User: The target is the DUF192 domain-containing protein from an unclassified Candidatus Hadarchaeia archaeon, and the binder is a nanobody. Residues are numbered sequentially along each chain.
Target sequence: MRLVNLTTGKLLASEVELADTFWRRFRGLMLRGKFQQGKALLFKFPKPGRRSVHMWFVRFSIDLVYLDSSFRVVELRAQLKPWRFYRPRATVSYLIELPAGTISRVRVEVGHEISLEGKR
Starting nanobody: QVQLQESGGGLVQAGGSLRLSCAVSGSISSLNILGWYRQAPGKQREFVASILSGGITEYRDSVKGRFTISRDNAKNTVYLQMNSLKPEDTAVYYCNALKAVDGHVGDTDLYWGQGTQVTVSS

Predicted starting complex, target first:
Amino acid sequence: MRLVNLTTGKLLASEVELADTFWRRFRGLMLRGKFQQGKALLFKFPKPGRRSVHMWFVRFSIDLVYLDSSFRVVELRAQLKPWRFYRPRATVSYLIELPAGTISRVRVEVGHEISLEGKR
Amino acid sequence: QVQLQESGGGLVQAGGSLRLSCAVSGSISSLNILGWYRQAPGKQREFVASILSGGITEYRDSVKGRFTISRDNAKNTVYLQMNSLKPEDTAVYYCNALKAVDGHVGDTDLYWGQGTQVTVSS
Repeated sequence: MRLVNLTTGKLLASEVELADTFWRRFRGLMLRGKFQQGKALLFKFPKPGRRSVHMWFVRFSIDLVYLDSSFRVVELRAQLKPWRFYRPRATVSYLIELPAGTISRVRVEVGHEISLEGKR
Repeated sequence: QVQLQESGGGLVQAGGSLRLSCAVSGSISSLNILGWYRQAPGKQREFVASILSGGITEYRDSVKGRFTISRDNAKNTVYLQMNSLKPEDTAVYYCNALKAVDGHVGDTDLYWGQGTQVTVSS
């Protein structure tokens, strides 16, 4: 599975893990040793809401891309460091967690449309 | 409502030891993550040590091997044993706790204590 920015044509991630159950969302990136460029963790929430992220026991910095129900970017947080907390202003249906620097590298902006595509 | 109260701070010579305690009001077992932060004058608050409810610990690199975090659920208390203290360890030390019902992403309650001063003289 791949995440592509349809607005810009750029690839966000080539290897996408789905956090689409309570337990997968619960653990997230905690206690992982690494989070390599080209990877993403995609959260699908059962209901729209504000979805805070805590970085306790997350051992690396990450980028956050918050999406509405139409897979459109509504909020971004770049470079969220270990042992920090982020509370978004937007109500969202999805969250993409990416290795730190991905937002800047592929120039993700609010309003961009994202696509989750088939294989790889 | 969770309340955290630190104790055990004080003045100590370089090379010495202190044990900080953090008393937790209510049940400590309902808190997913417990930890210690510190703030020196003119600096930002920084992570020192943390412990998960399952016992997994992490430390700031500069304190590894010198500091040990532990918890005693029967006493509703978190400890920070600080050995081989250095003048650069001088700071106000804060206990903190997270109640993260939904885990990594979701609603998180973050609690802080009032702090206890640790001063390490050379």
All structures and outcomes here are computed, not measured: each swap's effect comes from comparing how a structure prediction model scores the interfaces. The starting nanobody is the current lead. The first candidate carries Glu58→Asp/Leu98→Asp/Val105→Leu. What do those residues do beforehand?

Advisor: Glu58, in CDR2, lies against the target's Phe57 and Trp83 and forms a salt bridge with its Arg59. Leu98, in CDR3, sits on the target's His54 and Trp56. Val105, also in CDR3, fills a nonpolar spot lined by the target's Phe43, Phe45, Val53 and Leu95.

With all three swapped, there is a large predicted loss, and the starting design stays in the lead. The model no longer settles on a reliable arrangement, so there are no new contacts to read. Placing a charged Asp98 where a nonpolar leucine met Trp56 is a likely contributor, but the three swaps can't be separated.

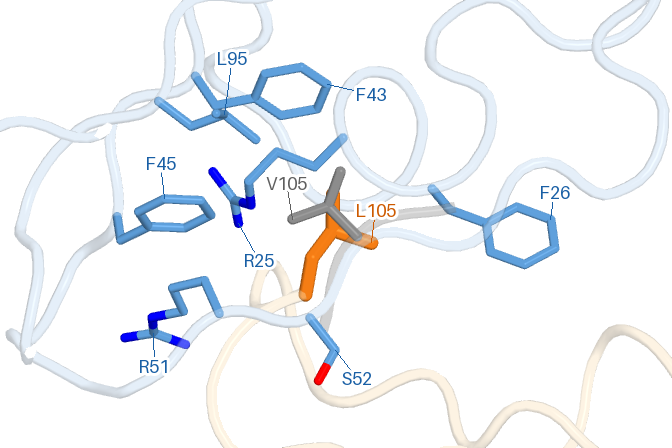
Val105→Leu on the binder, with the old side chain in gray, the new one in orange and the target's Arg25, Phe26, Phe43, Phe45, Arg51, Ser52 and Leu95 in blue. Here and below, any dashes link polar atoms that lie close in one sampled model; only those that persist from model to model count as bonds in the text.

User: Next is Thr57→Gly/Val101→Ser/Thr108→Ile. One is in CDR2 and two are in CDR3. What do they touch?

Advisor: Thr57 only grazes the target's Phe57, and Val101 is just within reach of its Phe22 and Phe26. Thr108 has a firmer contact, against the target's Phe85.

Predicted affinity increases, and this candidate becomes the current lead. Gly57 and Ser101 keep the same marginal contacts. Ile108 does more than the threonine did: it reaches the target's Ser52, Val53 and His54 as well as Phe85, and its backbone hydrogen-bonds to Arg87. The larger nonpolar side chain probably helps, though the result belongs to the trio.

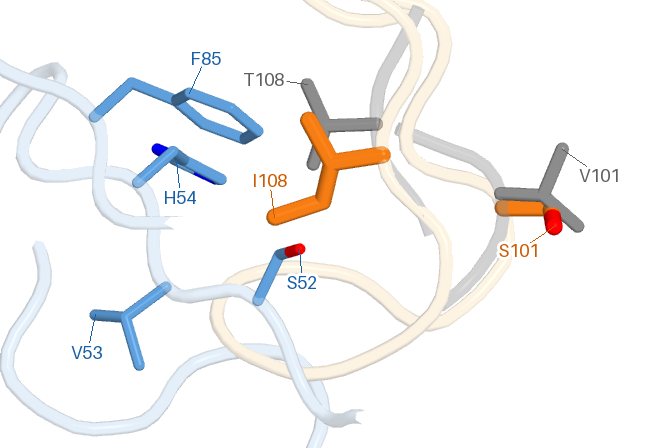
Thr108→Ile and Val101→Ser on the binder, near the target's Ser52, Val53, His54 and Phe85.

User: Now Ile33→Phe/Leu98→Phe/Gly106→Phe, which puts three aromatic rings into the current lead. What is there before?

Advisor: Ile33, in CDR1, rests on the target's Trp56 and Phe57. Leu98 covers His54 and Trp56. Gly106, in CDR3, has no side chain, but its backbone is hydrogen-bonded to the backbone of the target's Ser52.

This candidate is predicted to impair binding severely, so the lead doesn't change. Again the model finds no dependable placement. Three bulky rings may simply be too much for a closely fitted surface, with Gly106 the most drastic change in size. Which swap matters most is unresolved.

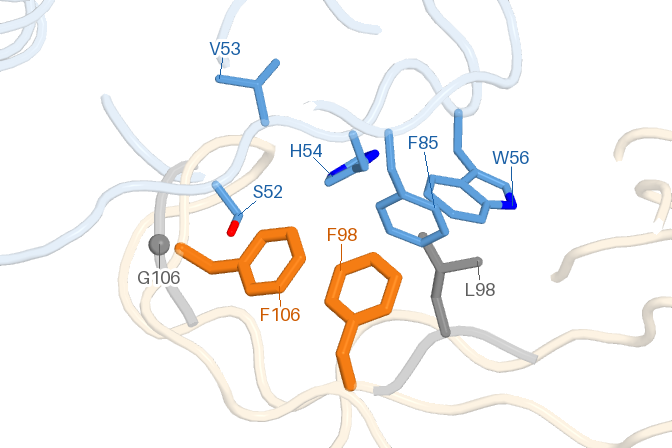
Gly106→Phe and Leu98→Phe on the binder, with the target's Ser52, Val53, His54, Trp56 and Phe85.

User: The next candidate is Glu58→Phe/Asn96→Trp/Gly103→Leu. Glu58 has its salt bridge to Arg59. What about the other two?

Advisor: Both are CDR3 residues with slight contacts: Asn96 lies near the target's Trp56, and Gly103 near its Phe26 and His54.

The modelled interaction gets much weaker, and the lead is kept. No trustworthy arrangement emerges, so the new side chains can't be assigned contacts. Phe58 can't pair with the positive charge of Arg59, which may be part of the trouble, but two other residues grow bulkier at the same time.

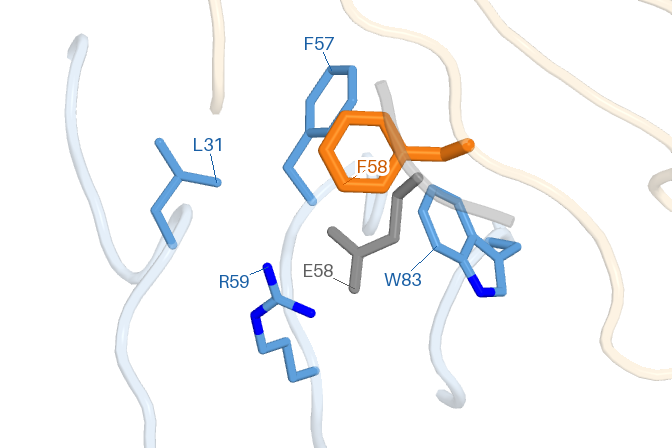
Glu58→Phe on the binder, beside the target's Leu31, Phe57, Arg59 and Trp83.

User: Here is a single swap in CDR2: Leu52→Lys. What does the leucine do?

Advisor: It lies against the target's Phe57, one nonpolar side chain on another.

Predicted affinity falls, and Leu52 stays. Lys52 still rests on Phe57, but the neighbouring Ile56 of the binder loses its contact with the target's Leu31. A likely reason is that a positively charged side chain is a poorer partner for this nonpolar patch than leucine.

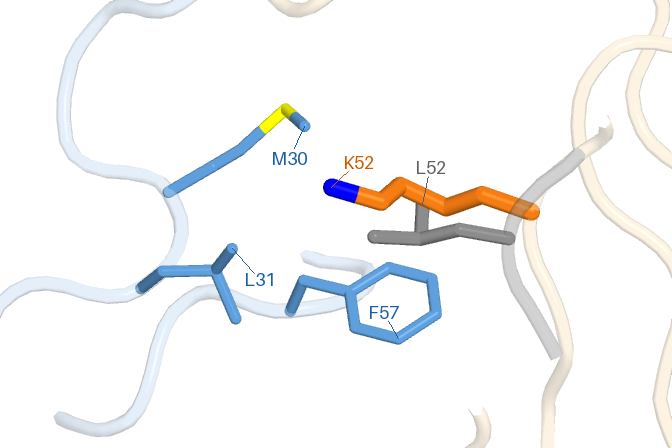
Leu52→Lys on the binder, with the target's Met30, Leu31 and Phe57.

User: Glu58→Ile comes alone this time. Does the salt bridge matter by itself?

Advisor: This is the cleaner test. Glu58 touches Phe57 and Trp83 and pairs with Arg59, and isoleucine can keep only the first part of that.

The predicted loss is large, and the lead stands. Ile58 does remain against Phe57 and Trp83. Elsewhere, Gly103 gains a backbone hydrogen bond to His54 and Leu110 reaches Phe85, while Ile56 lets go of Leu31. Those gains don't rescue the candidate, which suggests that losing the charge pairing with Arg59 is the main cost.

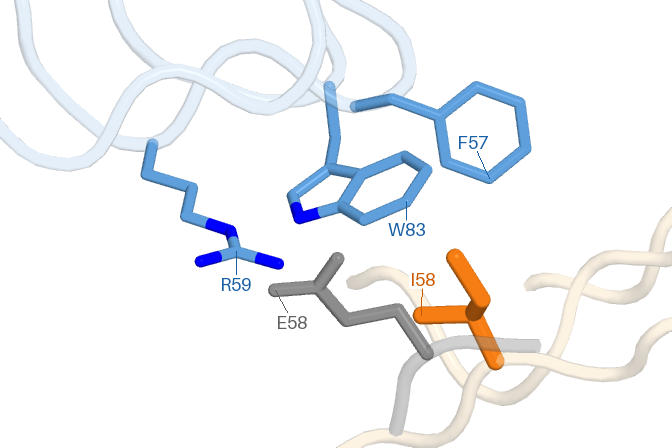
Glu58→Ile on the binder, with the target's Phe57, Arg59 and Trp83.

User: Next, Gly57→Thr, which restores the original CDR2 residue while the other swaps in the lead stay. Gly57 hardly meets the target, so does anything happen?

Advisor: Yes: binding is predicted to improve, and the version with Thr57 becomes the current lead. The threonine itself still only brushes the target's Phe57. The one recorded gain is at a distance, where the binder's Leu110 now also meets Phe85. The contacts don't fully explain the result. It does indicate that glycine at 57 was not what helped the earlier trio.

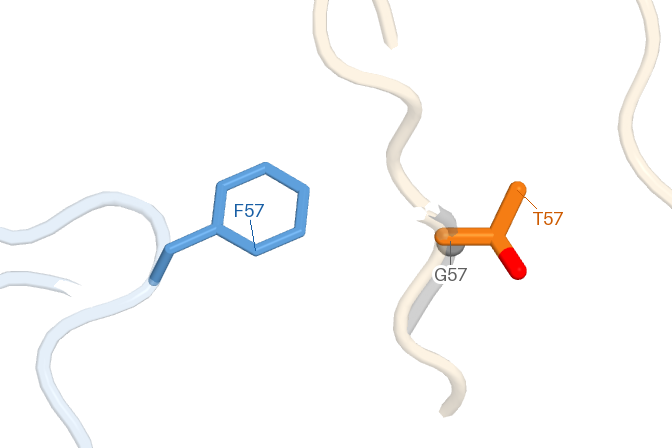
Gly57→Thr on the binder, near the target's Phe57.

User: Gly54→Ser is also in CDR2. What does Gly54 touch?

Advisor: Nothing on the target in any steady way, and the same is true of Ser54.

Predicted affinity is essentially unchanged, so the swap isn't carried forward. That fits a position facing away from the contact surface, where a small polar side chain has little to gain or lose.

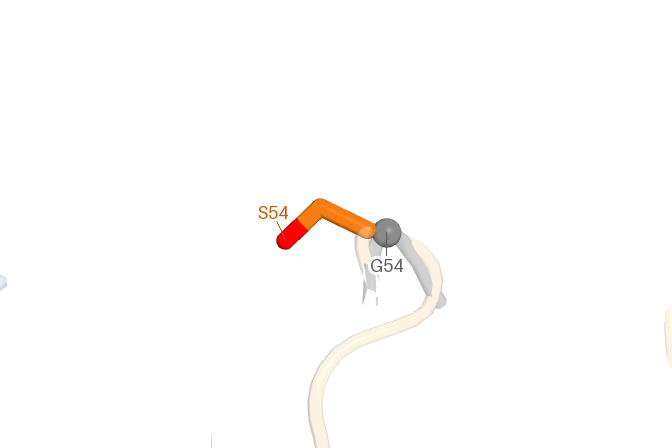
Gly54→Ser on the binder, with no target residue close enough to be drawn.

User: Now Gly54→Ser returns with two CDR3 swaps: Gly54→Ser/Lys99→Arg/Asp102→Glu. What do Lys99 and Asp102 do?

Advisor: Lys99 has no steady contact with the target. Asp102 sits at the margin, close to the target's Phe22, Arg25 and Phe26.

The modelled interaction gets stronger, and all three swaps enter the current lead. Arg99 still makes no steady contact. Glu102 keeps its loose neighbours and also comes near Arg51, so a longer acidic side chain beside two arginines is a plausible source of the gain. Since Gly54→Ser alone made no real difference, the benefit probably comes from 99, 102 or both.

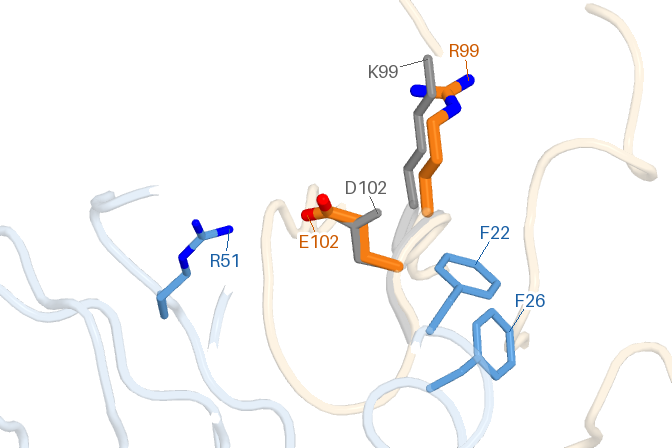
Asp102→Glu and Lys99→Arg on the binder, with the target's Phe22, Phe26 and Arg51.

User: Leu31→Phe, in the binder's CDR1. This isn't the target's Leu31, correct?

Advisor: Correct, this is the binder's own Leu31, and it has no steady contact with the target.

Even so, the swap brings a predicted loss, and the leucine is retained. Phe31 makes no steady contact either, so the interface offers no explanation. An effect within the nanobody itself is possible, but nothing here shows one.

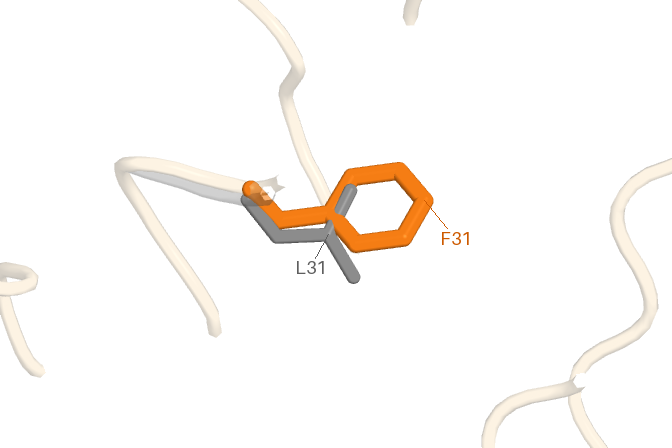
Leu31→Phe on the binder, with no target residue close enough to be drawn.

User: Ser50→Asp puts a negative charge in CDR2. What surrounds Ser50?

Advisor: Two large aromatic residues of the target, Phe57 and Trp83, with the small serine against both.

Predicted affinity drops sharply, and Ser50 stays. The model can't place this candidate with any confidence. The likely problem is a charge set among aromatic side chains, where the small, neutral serine was easily accommodated.

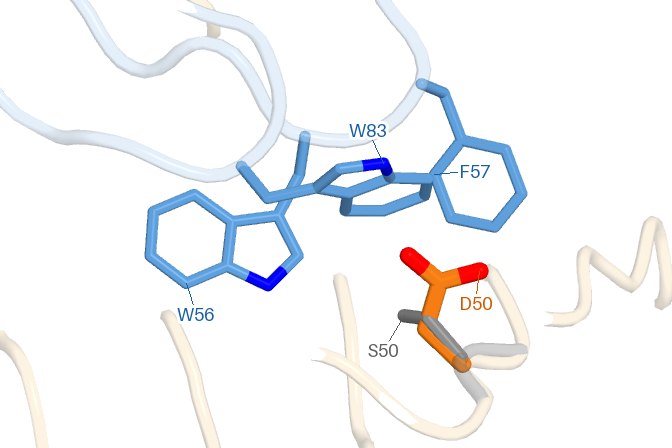
Ser50→Asp on the binder, with the variant laid onto the earlier design's pose and the target's Trp56, Phe57 and Trp83 shown.

User: Then Ile56→Pro. Ile56 is the CDR2 residue on the target's Leu31, isn't it?

Advisor: It is, as a nonpolar side chain meeting another.

Proline is predicted to impair binding, so isoleucine remains in the lead. Pro56 gives up Leu31 and comes only marginally close to Phe57. Losing a firm nonpolar contact is the simplest reading.

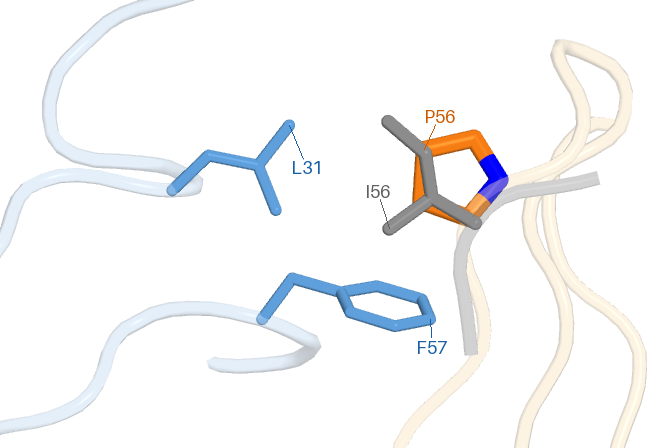
Ile56→Pro on the binder, with the target's Leu31 and Phe57.

User: What about a milder change at the same place, Ile56→Val?

Advisor: Here predicted affinity stays about level, and the lead keeps its isoleucine. Val56 also leaves Leu31, but it settles properly against Phe57. So contact with Leu31 itself doesn't seem essential; a nonpolar side chain with some firm contact appears to be enough.

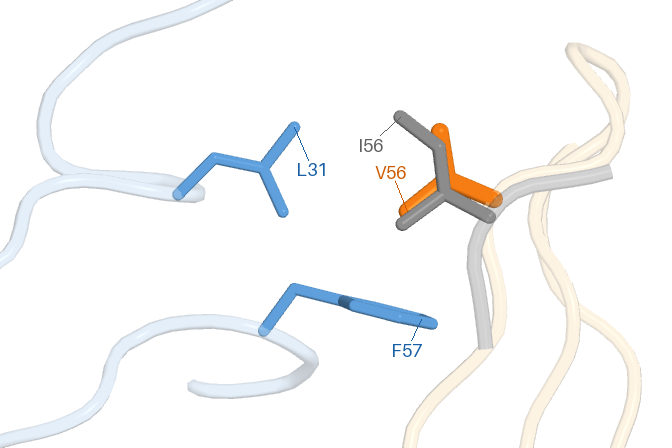
Ile56→Val on the binder, with the target's Leu31 and Phe57.

User: The next candidate changes three CDR3 residues: Gly103→Arg/Val105→Thr/Ile108→Gly. What is at stake?

Advisor: Gly103 is only loosely near Phe26 and His54. Val105 sits among Phe43, Phe45, Arg51, Val53 and Leu95. Ile108 covers Ser52, Val53, His54 and Phe85, with its backbone hydrogen-bonded to Arg87.

The predicted loss is large, and the lead is unchanged. Yet Arg103 gains a good deal: contacts with Met30, His54 and Val58, hydrogen bonds to His54, and a salt bridge with Glu97. Against that, Thr105 retains only a backbone hydrogen bond with Ser52, Gly108 has no steady contact, and the whole binder shifts. His104 also loses some of its contacts. The nonpolar contacts lost at 105 and 108 probably outweigh the new polar ones, though no swap is isolated.

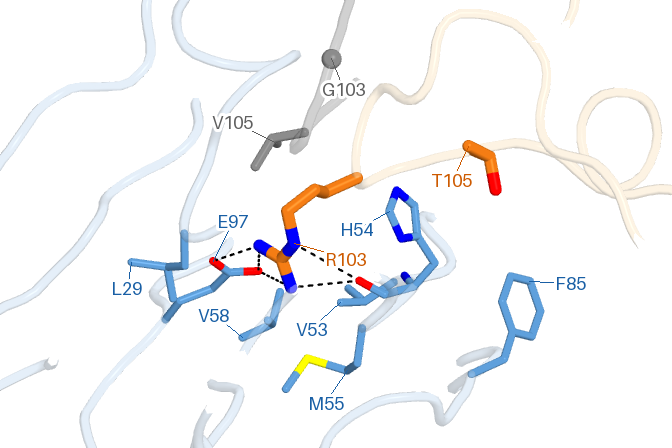
Gly103→Arg and Val105→Thr, with the old binder laid onto the new pose and the target's Leu29, Val53, His54, Met55, Val58, Phe85 and Glu97 shown.

User: Back to CDR2 with Leu52→Arg. Could arginine do what lysine didn't?

Advisor: Leu52 still lies on the target's Phe57, so the question is the same as before.

So is the direction of the answer: predicted affinity decreases, and leucine holds its place. Arg52 keeps touching Phe57, as Lys52 did. With two positively charged residues now disfavored, the natural inference is that this spot prefers a nonpolar side chain.

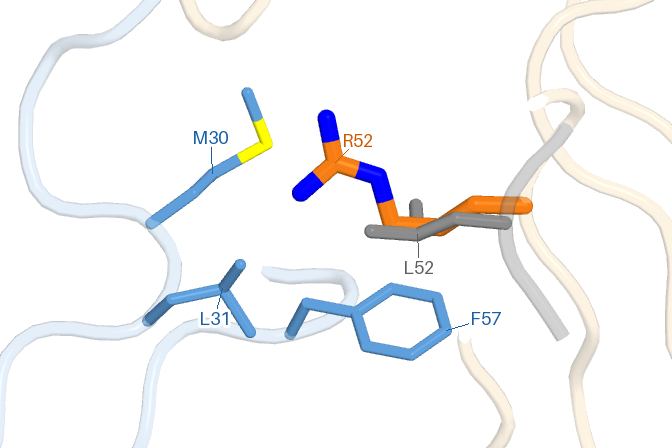
Leu52→Arg on the binder, with the target's Met30, Leu31 and Phe57.

User: And Ser50→Phe/Ser101→Val/Ile108→Gln? Ser50 is between Phe57 and Trp83, and Ile108 has its broad contact. What about Ser101?

Advisor: Ser101 is only marginally close to Phe22 and Phe26, and Val101 stays equally marginal.

This candidate is predicted to bind far more weakly, so the lead stands. On paper it has plenty of contacts. Phe50 adds Trp56 to Phe57 and Trp83, and Asn96 gains a hydrogen bond to Trp56. Gln108 loses Val53 but keeps its backbone bond to Arg87, and its side chain bonds to the backbone of His54. The contacts therefore don't account for the size of the drop. Replacing nonpolar Ile108 with a polar residue may contribute.

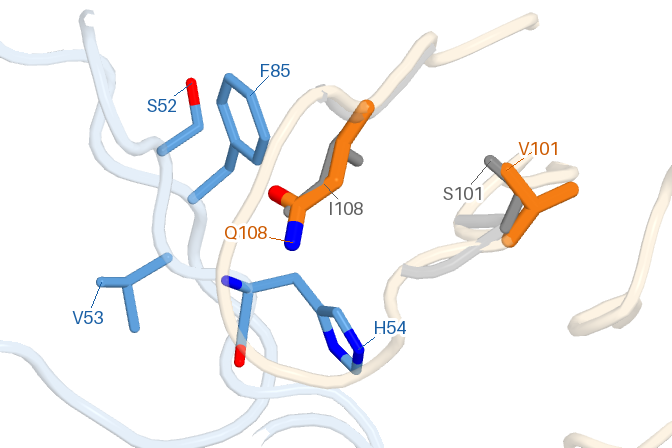
Ile108→Gln and Ser101→Val on the binder, with the target's Ser52, Val53, His54 and Phe85.

User: Which design is best overall, and what does this target want from a binder?

Advisor: The best is the lead that came out of Gly54→Ser/Lys99→Arg/Asp102→Glu. It differs from the start by those three swaps plus Val101→Ser and Thr108→Ile, and its predicted gain over the start is large.
Final nanobody: QVQLQESGGGLVQAGGSLRLSCAVSGSISSLNILGWYRQAPGKQREFVASILSSGITEYRDSVKGRFTISRDNAKNTVYLQMNSLKPEDTAVYYCNALRASEGHVGDIDLYWGQGTQVTVSS

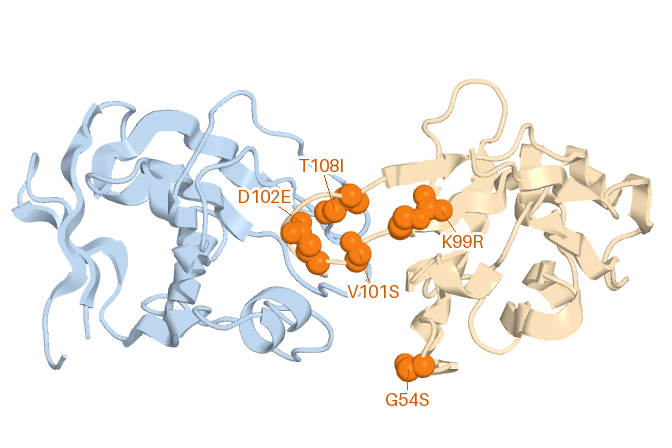
The whole final complex, with the target in pale blue, the binder in pale orange and the side chains that differ from the start as orange spheres.

The predictions favor a largely nonpolar binding face with a few well-placed charges. In CDR2, position 52 wants a nonpolar side chain such as leucine, since lysine and arginine both lose. Position 56 accepts isoleucine or valine but not proline. Position 58 wants glutamate to pair with Arg59; isoleucine alone is costly. Position 50 favors small, neutral serine: aspartate fails alone, phenylalanine only in a group.

In CDR3, valine at 105 and isoleucine at 108 fill nonpolar surroundings, and leucine at 98 covers His54 and Trp56. Glycine at 103 and 106 looks worth keeping. The evidence at these five positions comes only from grouped swaps, so it is suggestive. Glutamate at 102, near Arg25 and Arg51, is likewise a reasonable but unisolated choice.

Ile33, Tyr37, Phe47, His104 and Leu110 complete the modelled interface, but only Ile33 was ever changed, and never alone. The things to avoid are charges against the aromatic patch without a partner, extra bulk where the fit is close, and the assumption that more contacts mean stronger predicted binding.